Substitutions in a minibinder against a carboxymuconolactone decarboxylase-like protein

The target is a carboxymuconolactone decarboxylase-like domain-containing protein from Chloroflexota.

Target sequence: MTRVPLIKKQDLPQEKQHLYESISSSREHVARPFEALLNSPDVASKVAMLGEQLRYLSPTISPEIREIITLTIAKVFNCQYVWTHHCETAKEIGLRTEVIEAIKKGGPPRRLMPKEAVFIQFTKEILEEKAVRSPTYAAVEHLLGQQATVDLIVSIGYYTMMCISINALDLELEEGIEPIPLNDED

Starting binder sequence: MEFSFEPQLFIDVQADYIADNPEGDPELLEYQEEAAELTKMMLRAAGINLTLDEIYEYARRRAAER

Structure prediction before any mutation:
């Protein structure tokens, strides 16, 4: 059960409703995580602006790389909401099923191309070791260049913040959406 | 030769592709060449200098052991 109300435009004071509109206009609708964050409208607006910048306004990271890091973050944080929605997005953009399964299993990303595996490893090093090893950094910078490497790092922070927020607020999946399993059982 | 860090992982990934695709798909061959170049970059960052041929030979040997 979600711990805060899901905010609609009419729930905000009139002088704050433009913050709701800024999120809805750039995203066609206000996704449920932002309905929750809109309990703090100024914060929600700034989070949405960062997400828009990273994904749409100055995209330096391919959709494939974006989904790889997002699914990895969702796995590390055990975030069912992000995992379910981004497994669907990953399939829609044509991410190889082998990549999704490797992230789900959580072990060494075997049977992947090195340029797929390195983004999983980069993200896991940040989240689990709290630093990036020199060989992993060199590989990422070689593939992306300096600007996109910075944007990747910030994107990892953005999706981490979203997963933390979703988990802390116990945000539930939308009605009619079935969870995609995040964990394998025997 | 065994590496105890990230390049070993990527050599093993390349070995898996060799073992799974012995006939050599042209697109897969291109990926294998990119994999060796990336591995070389990672090894250089760790102070290990190997040629692309040495990296590919190591991956082929690992594939044969699978």
């Amino acid at each position: 059960m979600t711990r805060v109300p899901l905010i609609k435009k009419q729930d905000l004071p009139q002088e704050k409703q433009h913050l709701y509109e800024s999120i809805s206009s750039s995203r066609e609708h206000v996704a449920r995580p932002f309905e929750a964050l809109l309990n703090s409208p100024d914060v929600a607006s700034k989070v949405a602006m960062l997400g828009e910048q990273l994904r749409y306004l100055s995209p330096t990271i391919s959709p494939e790389i974006r989904e790889i890091i997002t699914l990895t973050i969702a796995k590390v944080f055990n975030c069912q909401y992000v995992w379910t929605h981004h497994c669907e997005t990953a399939k829609e953009i044509g991410l190889r099923t082998e990549v999704i399964e490797a992230i789900k299993k959580g072990g060494p990303p075997r049977r992947l191309m090195p340029k797929e595996a390195v983004f999983i490893q980069f993200t896991k090093e940040i989240l689990e070791e709290k630093a990036v090893r020199s060989p992993t950094y060199a590989a990422v910078e070689h593939l992306l260049g300096q600007q996109a490497t910075v944007d990747l790092i910030v994107s990892i922070g953005y999706y981490t913040m979203m997963c933390i927020s979703i988990n802390a607020l116990d945000l539930e999946l939308e009605e009619g959406i079935e969870p995609i399993p995040l964990n394998d059982e025997d | 030769m065994e590496f105890s860090f990230e390049p070993q992982l990527f050599i093993d990934v390349q070995a898996d592709y060799i073992a799974d695709n012995p006939e050599g798909d042209p697109e897969l061959l291109e990926y294998q060449e990119e994999a060796a170049e990336l591995t070389k970059m990672m090894l250089r960052a760790a102070g290990i200098n190997l040629t692309l041929d040495e990296i590919y030979e190591y991956a082929r040997r690992r594939a044969a052991e699978r």

All structures and binding outcomes described here are computed predictions, not measurements.

Step 1. M to I at position 41, in the binder's second helix, raises predicted affinity. The starting design cannot be placed reliably on the target, so the methionine has no contacts to compare. The isoleucine lies against target A138 and H142. Its compact, branched side chain plausibly suits this helical surface better than a flexible methionine. The variant becomes the parent, the design on which further substitutions are made.

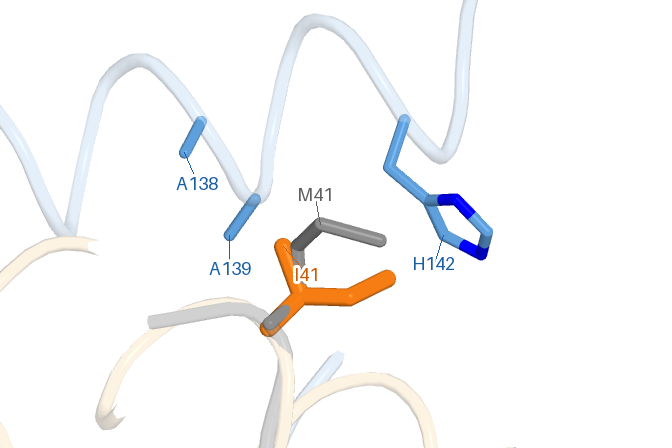
M to I at binder position 41 beside target A138, A139 and H142, with the old side chain in gray, the new one in orange and target residues in blue. These views use one predicted model apiece and draw its polar contacts as dashes; some don't hold up in repeat predictions, and the text doesn't count them.

Step 2. M to L at position 42, the next residue along the helix, scores below the parent. The methionine rests on target P135 and A139, whereas with leucine the binder's placement becomes uncertain. Both residues are hydrophobic, so the difference probably lies in shape: a forked side chain may not fit where a slender one does. M42 stays.

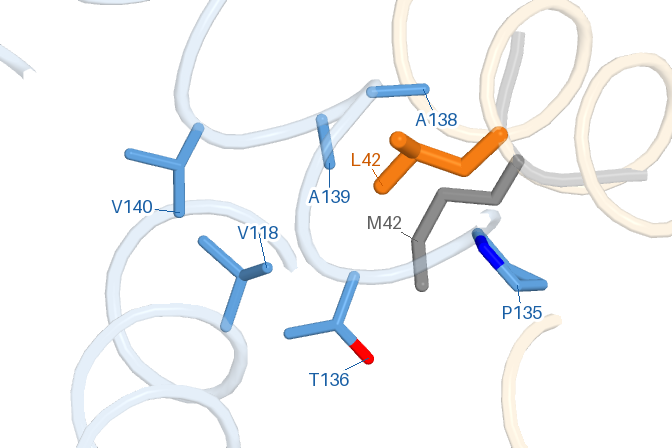
M to L at binder position 42, overlaid on the parent's pose, with target V118, P135, T136, A138, A139 and V140.

Step 3. E to L at position 37, also in the second helix, leaves predicted affinity about level. The glutamate only grazes target H142, while the leucine settles against it. Fuller contact with this histidine brings no evident benefit, and the parent keeps E37.

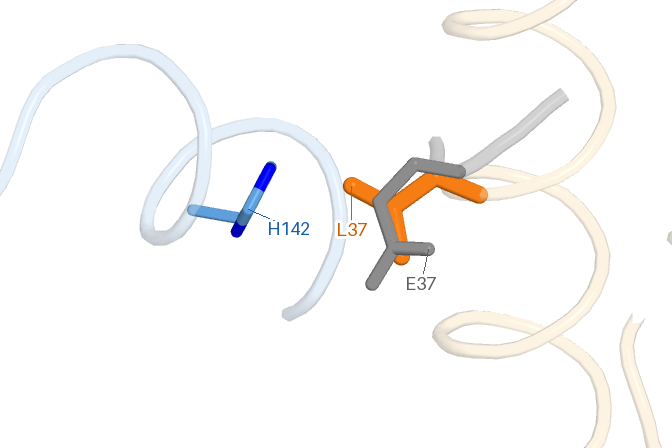
E to L at binder position 37, with target H142.

Step 4. With L to A at position 9, in the first helix, the design scores about the same as the parent. The leucine meets target P109, but the short alanine makes no lasting contact. At target P114, meanwhile, binder Y17 gains a contact and binder F10 loses one. These shifts may offset one another. L9 is retained.

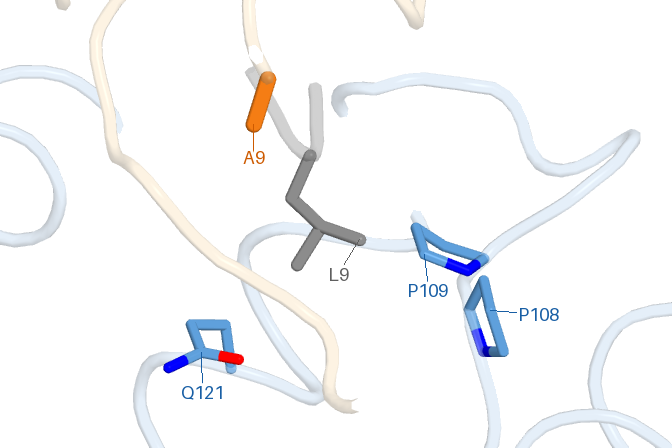
L to A at binder position 9, with target P108, P109 and Q121.

Step 5. F to P at position 5 and R to D at position 66 are made together, and the modelled interface improves. Position 5, early in the first helix, only brushes target R133 with either residue. In the binder's terminal loop, R66 holds a positive charge near target R110, and the aspartate removes that pairing while making only slight contact. Binder P7 also comes against target P135, and binder E34 against target P114. Relief of repulsion is a reasonable explanation, but this step alone cannot divide the credit. Both substitutions are carried forward.

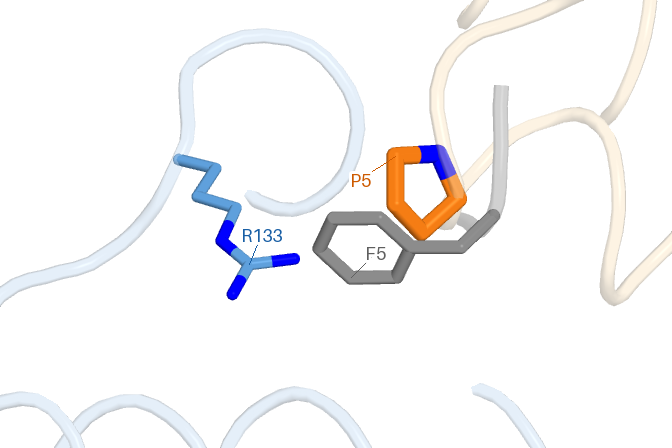
F to P at binder position 5, with target R133.

Step 6. On changing F to R at position 10, in the first helix, predicted affinity falls. The phenylalanine covers a nonpolar patch formed by target P114, A117 and V118, whereas the arginine merely skims target A117 and Q121. The losses spread along the helix: binder L9 leaves target P109, binder D12 leaves target R110, and binder D16 gives up its hydrogen bond to the backbone of target R111. A charged group is costly to bury against hydrocarbon, which probably loosens this whole stretch. The parent is unchanged.

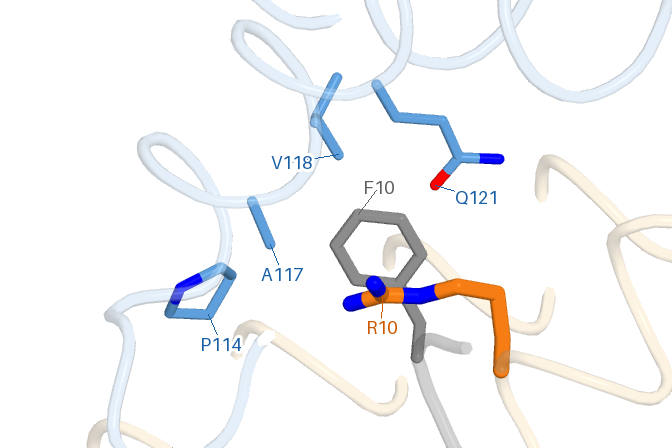
F to R at binder position 10, with target P114, A117, V118 and Q121.

Step 7. Y to I at position 31, in the second helix, scores above the parent. Both side chains sit against target M113 and P114. Elsewhere, binder V13 gains contact with target R110 and binder M42 with target T136, while the hydrogen bond from binder D16 to the target R111 backbone is lost. The smaller aliphatic residue may let the helices seat more comfortably, although its unchanged partners leave the cause uncertain. I31 joins the parent.

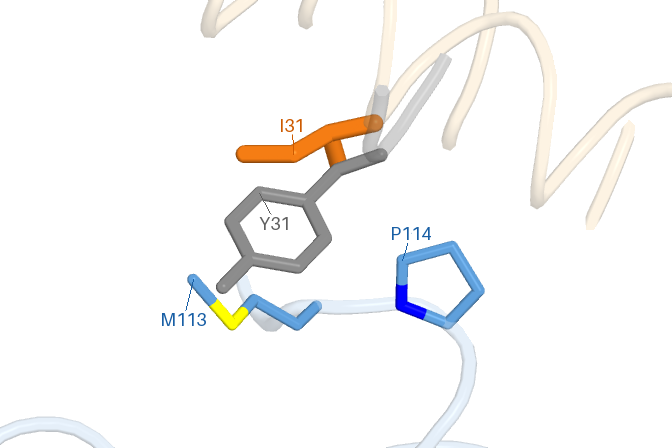
Y to I at binder position 31, with target M113 and P114.

Step 8. D to R at position 66 restores the original terminal residue, and the modelled interface deteriorates. Where the aspartate lightly touches target R110, the arginine again brings like charges together. Binder D12 and V13 lose their contacts with that same target residue, and binder D16 loses a salt bridge to target R111, although binder Y17 gains contact with target L112. This reversal isolates one of the substitutions of step 5 and supports a contribution from D66, most likely through avoiding repulsion. The aspartate stays.

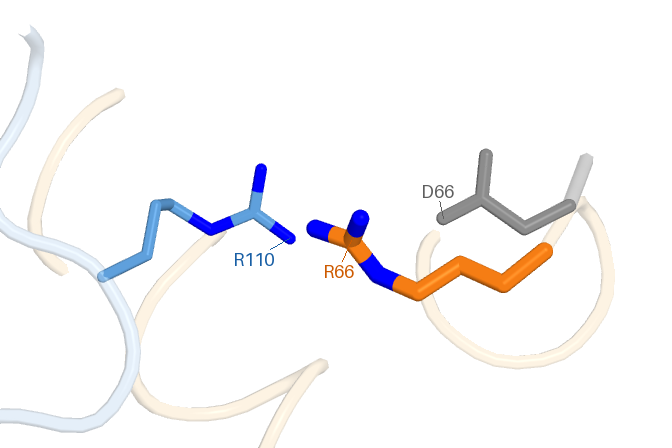
D to R at binder position 66, with target R110.

Step 9. With F to M at position 10, predicted affinity rises. The phenylalanine spans target P114, A117 and V118, while the methionine keeps only P114. Its neighbours adjust: binder L9 reaches target A117, and binder V13 moves from target R110 to P114. Binder D12 also leaves target R110, and binder D16 exchanges its salt bridge with target R111 for a hydrogen bond to that residue's backbone. Taken with step 6, this suggests that the site prefers a nonpolar side chain, and that a flexible one lets the first helix settle better than a rigid ring does. M10 is carried forward.

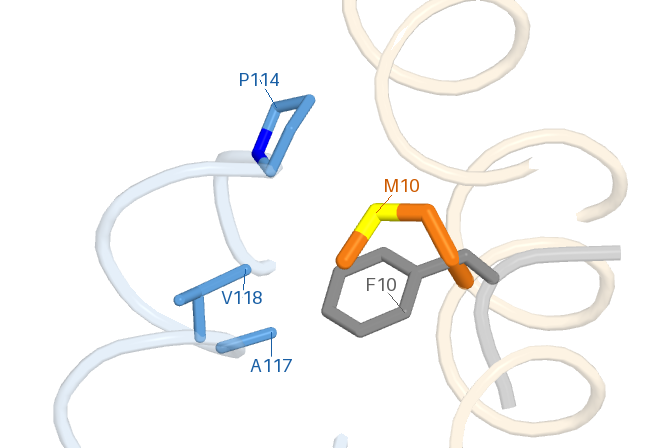
F to M at binder position 10, with target P114, A117 and V118.

Step 10. L to V at position 9 lowers predicted affinity. In the present parent, the leucine lies across target P109, A117 and Q121, while the valine makes only glancing contact with P109 and A117. Shorter reach is not a complete explanation, because the still smaller alanine is tolerated in step 4. Valine's weaker preference for helices may contribute, or the position may matter more now that methionine is its neighbour. The parent keeps L9.

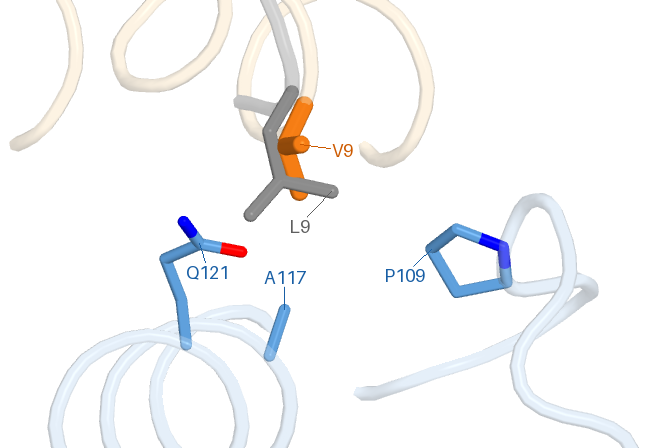
L to V at binder position 9, with target P109, A117 and Q121.

Step 11. P to I at position 7, in the first helix, improves the modelled interface. The proline hardly reaches target P135, but the isoleucine rests against it, and binder E6 gains contact with target Q121. A proline ring on the target offers a nonpolar face, which the projecting isoleucine probably covers more effectively. Removing the binder's proline may also relax the local backbone. I7 enters the parent.

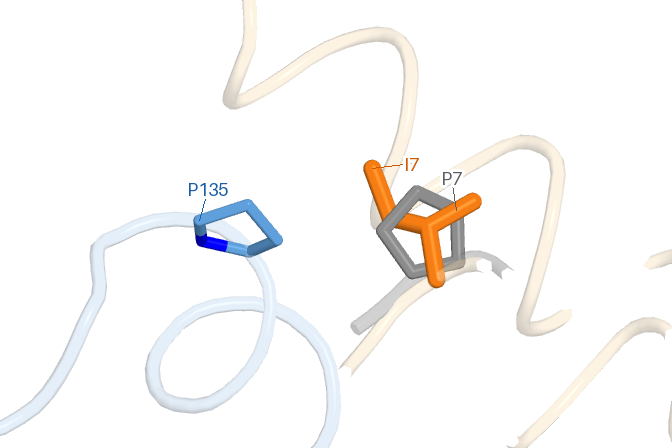
P to I at binder position 7, with target P135.

Step 12. P to D at position 5 scores level with the parent. Like the proline, the aspartate stays at the fringe of target R133, and no salt bridge appears despite their opposite charges. Phenylalanine is equally peripheral in step 5, so this position seems to contribute little directly. P5 remains.

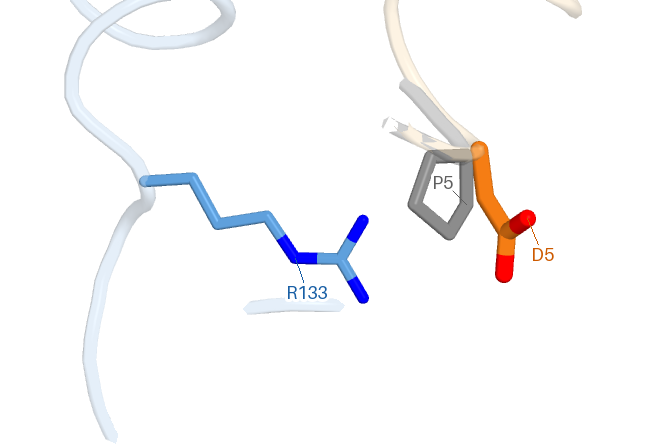
P to D at binder position 5, with target R133.

Step 13. After D to Y at position 16, in the first helix, predicted affinity is essentially unchanged. The aspartate lies against target R110, forms a salt bridge with it and accepts a hydrogen bond from the target R111 backbone. The tyrosine instead spreads over target P108, P109 and R110. Binder D12 and V13 both gain contact with target P109, while binder E6 loses target Q121. Broader surface contact appears to compensate for the lost polar bonds without surpassing them. D16 is retained.

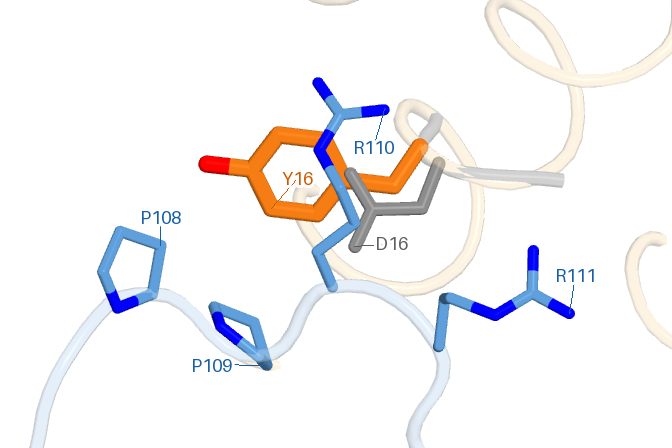
D to Y at binder position 16, with target P108, P109, R110 and R111.

Step 14. With M to A at position 42, the modelled interface deteriorates. The methionine bridges target P135 and A139, and the alanine reaches only P135. Binder M10 picks up target V118, but binder E6 loses target Q121. Since leucine also scores below methionine, in step 2, this site appears to call for both length and an unbranched shape. The parent keeps M42.

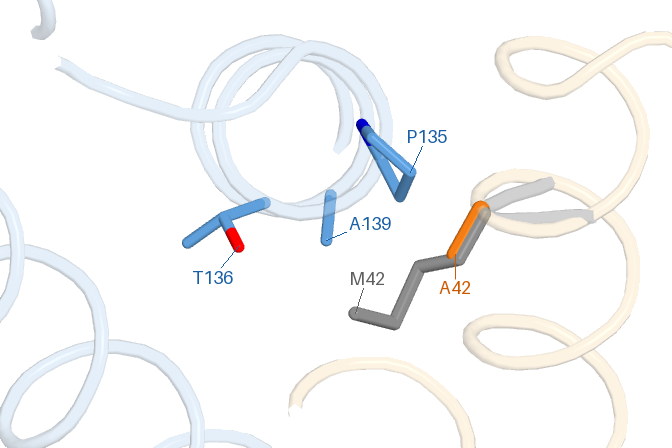
M to A at binder position 42, with target P135, T136 and A139.

Step 15. E to P at position 6, early in the first helix, makes no appreciable difference to predicted affinity. The glutamate touches target Q121, R133 and P135 and forms a salt bridge with R133, but it also sits near the negative charge of target E125. The proline keeps only the contact with target R133, which binder P5 now also meets. Losing an attraction and a repulsion together may leave the balance even. E6 stays.

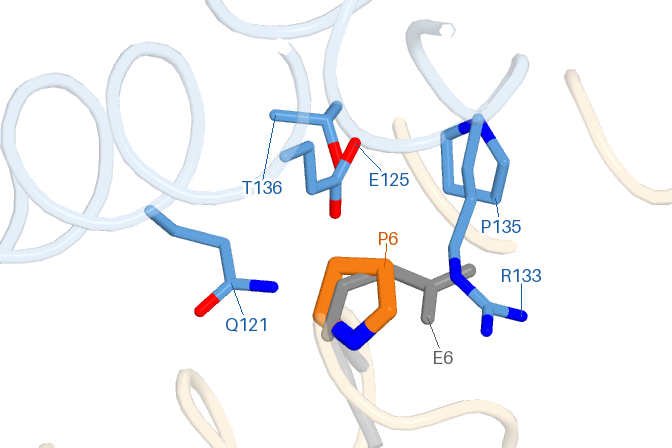
E to P at binder position 6, with target Q121, E125, R133, P135 and T136.

Step 16. L to I at position 9 scores on a par with the parent. Of the leucine's partners, target P109, A117 and Q121, the isoleucine retains only Q121. Alanine and isoleucine are thus tolerated in their respective parents while valine is not, a pattern that the contacts do not explain. L9 is kept.

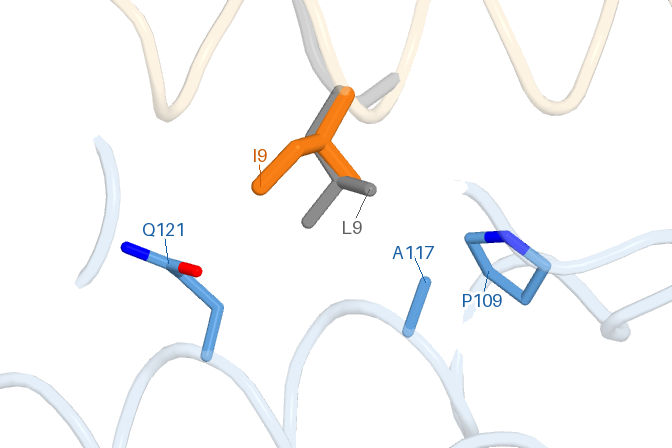
L to I at binder position 9, with target P109, A117 and Q121.

The best design overall is the parent established in step 11. It carries F to P at position 5, P to I at position 7, F to M at position 10, Y to I at position 31, M to I at position 41 and R to D at position 66. It scores far above the starting design, and its interface is predicted with confidence.

Final binder sequence: MEFSPEIQLMIDVQADYIADNPEGDPELLEIQEEAAELTKIMLRAAGINLTLDEIYEYARRRAAED

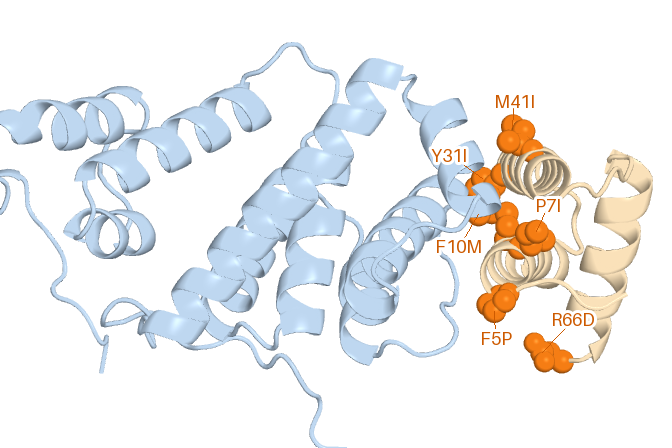
The whole final complex, with the target in pale blue, the binder in pale orange and the side chains that differ from the start as orange spheres.

Against this target, the predictions favor aliphatic side chains and methionines over two largely nonpolar patches. Around target P114, binder M10 and I31 are preferred to the aromatic residues they replace, with V13, A35 and L38 providing further, untested contacts. Along the target helix bearing P135, A138, A139 and H142, the favored binder residues are isoleucine at positions 7 and 41 and the long, unbranched methionine at position 42. Leucine at position 9 reaches target P109, A117 and Q121, although isoleucine does about as well.

At the polar margins, binder D16 and Y17 engage the target loop from R110 to L112, and binder E6 pairs with target R133. The salt bridges at positions 6 and 16 can each be exchanged for other contacts at little predicted cost, and positions 5 and 37 also tolerate change. The predictions disfavor arginine at position 10 over the nonpolar patch, arginine at position 66 beside target R110, leucine or alanine at position 42, and valine at position 9.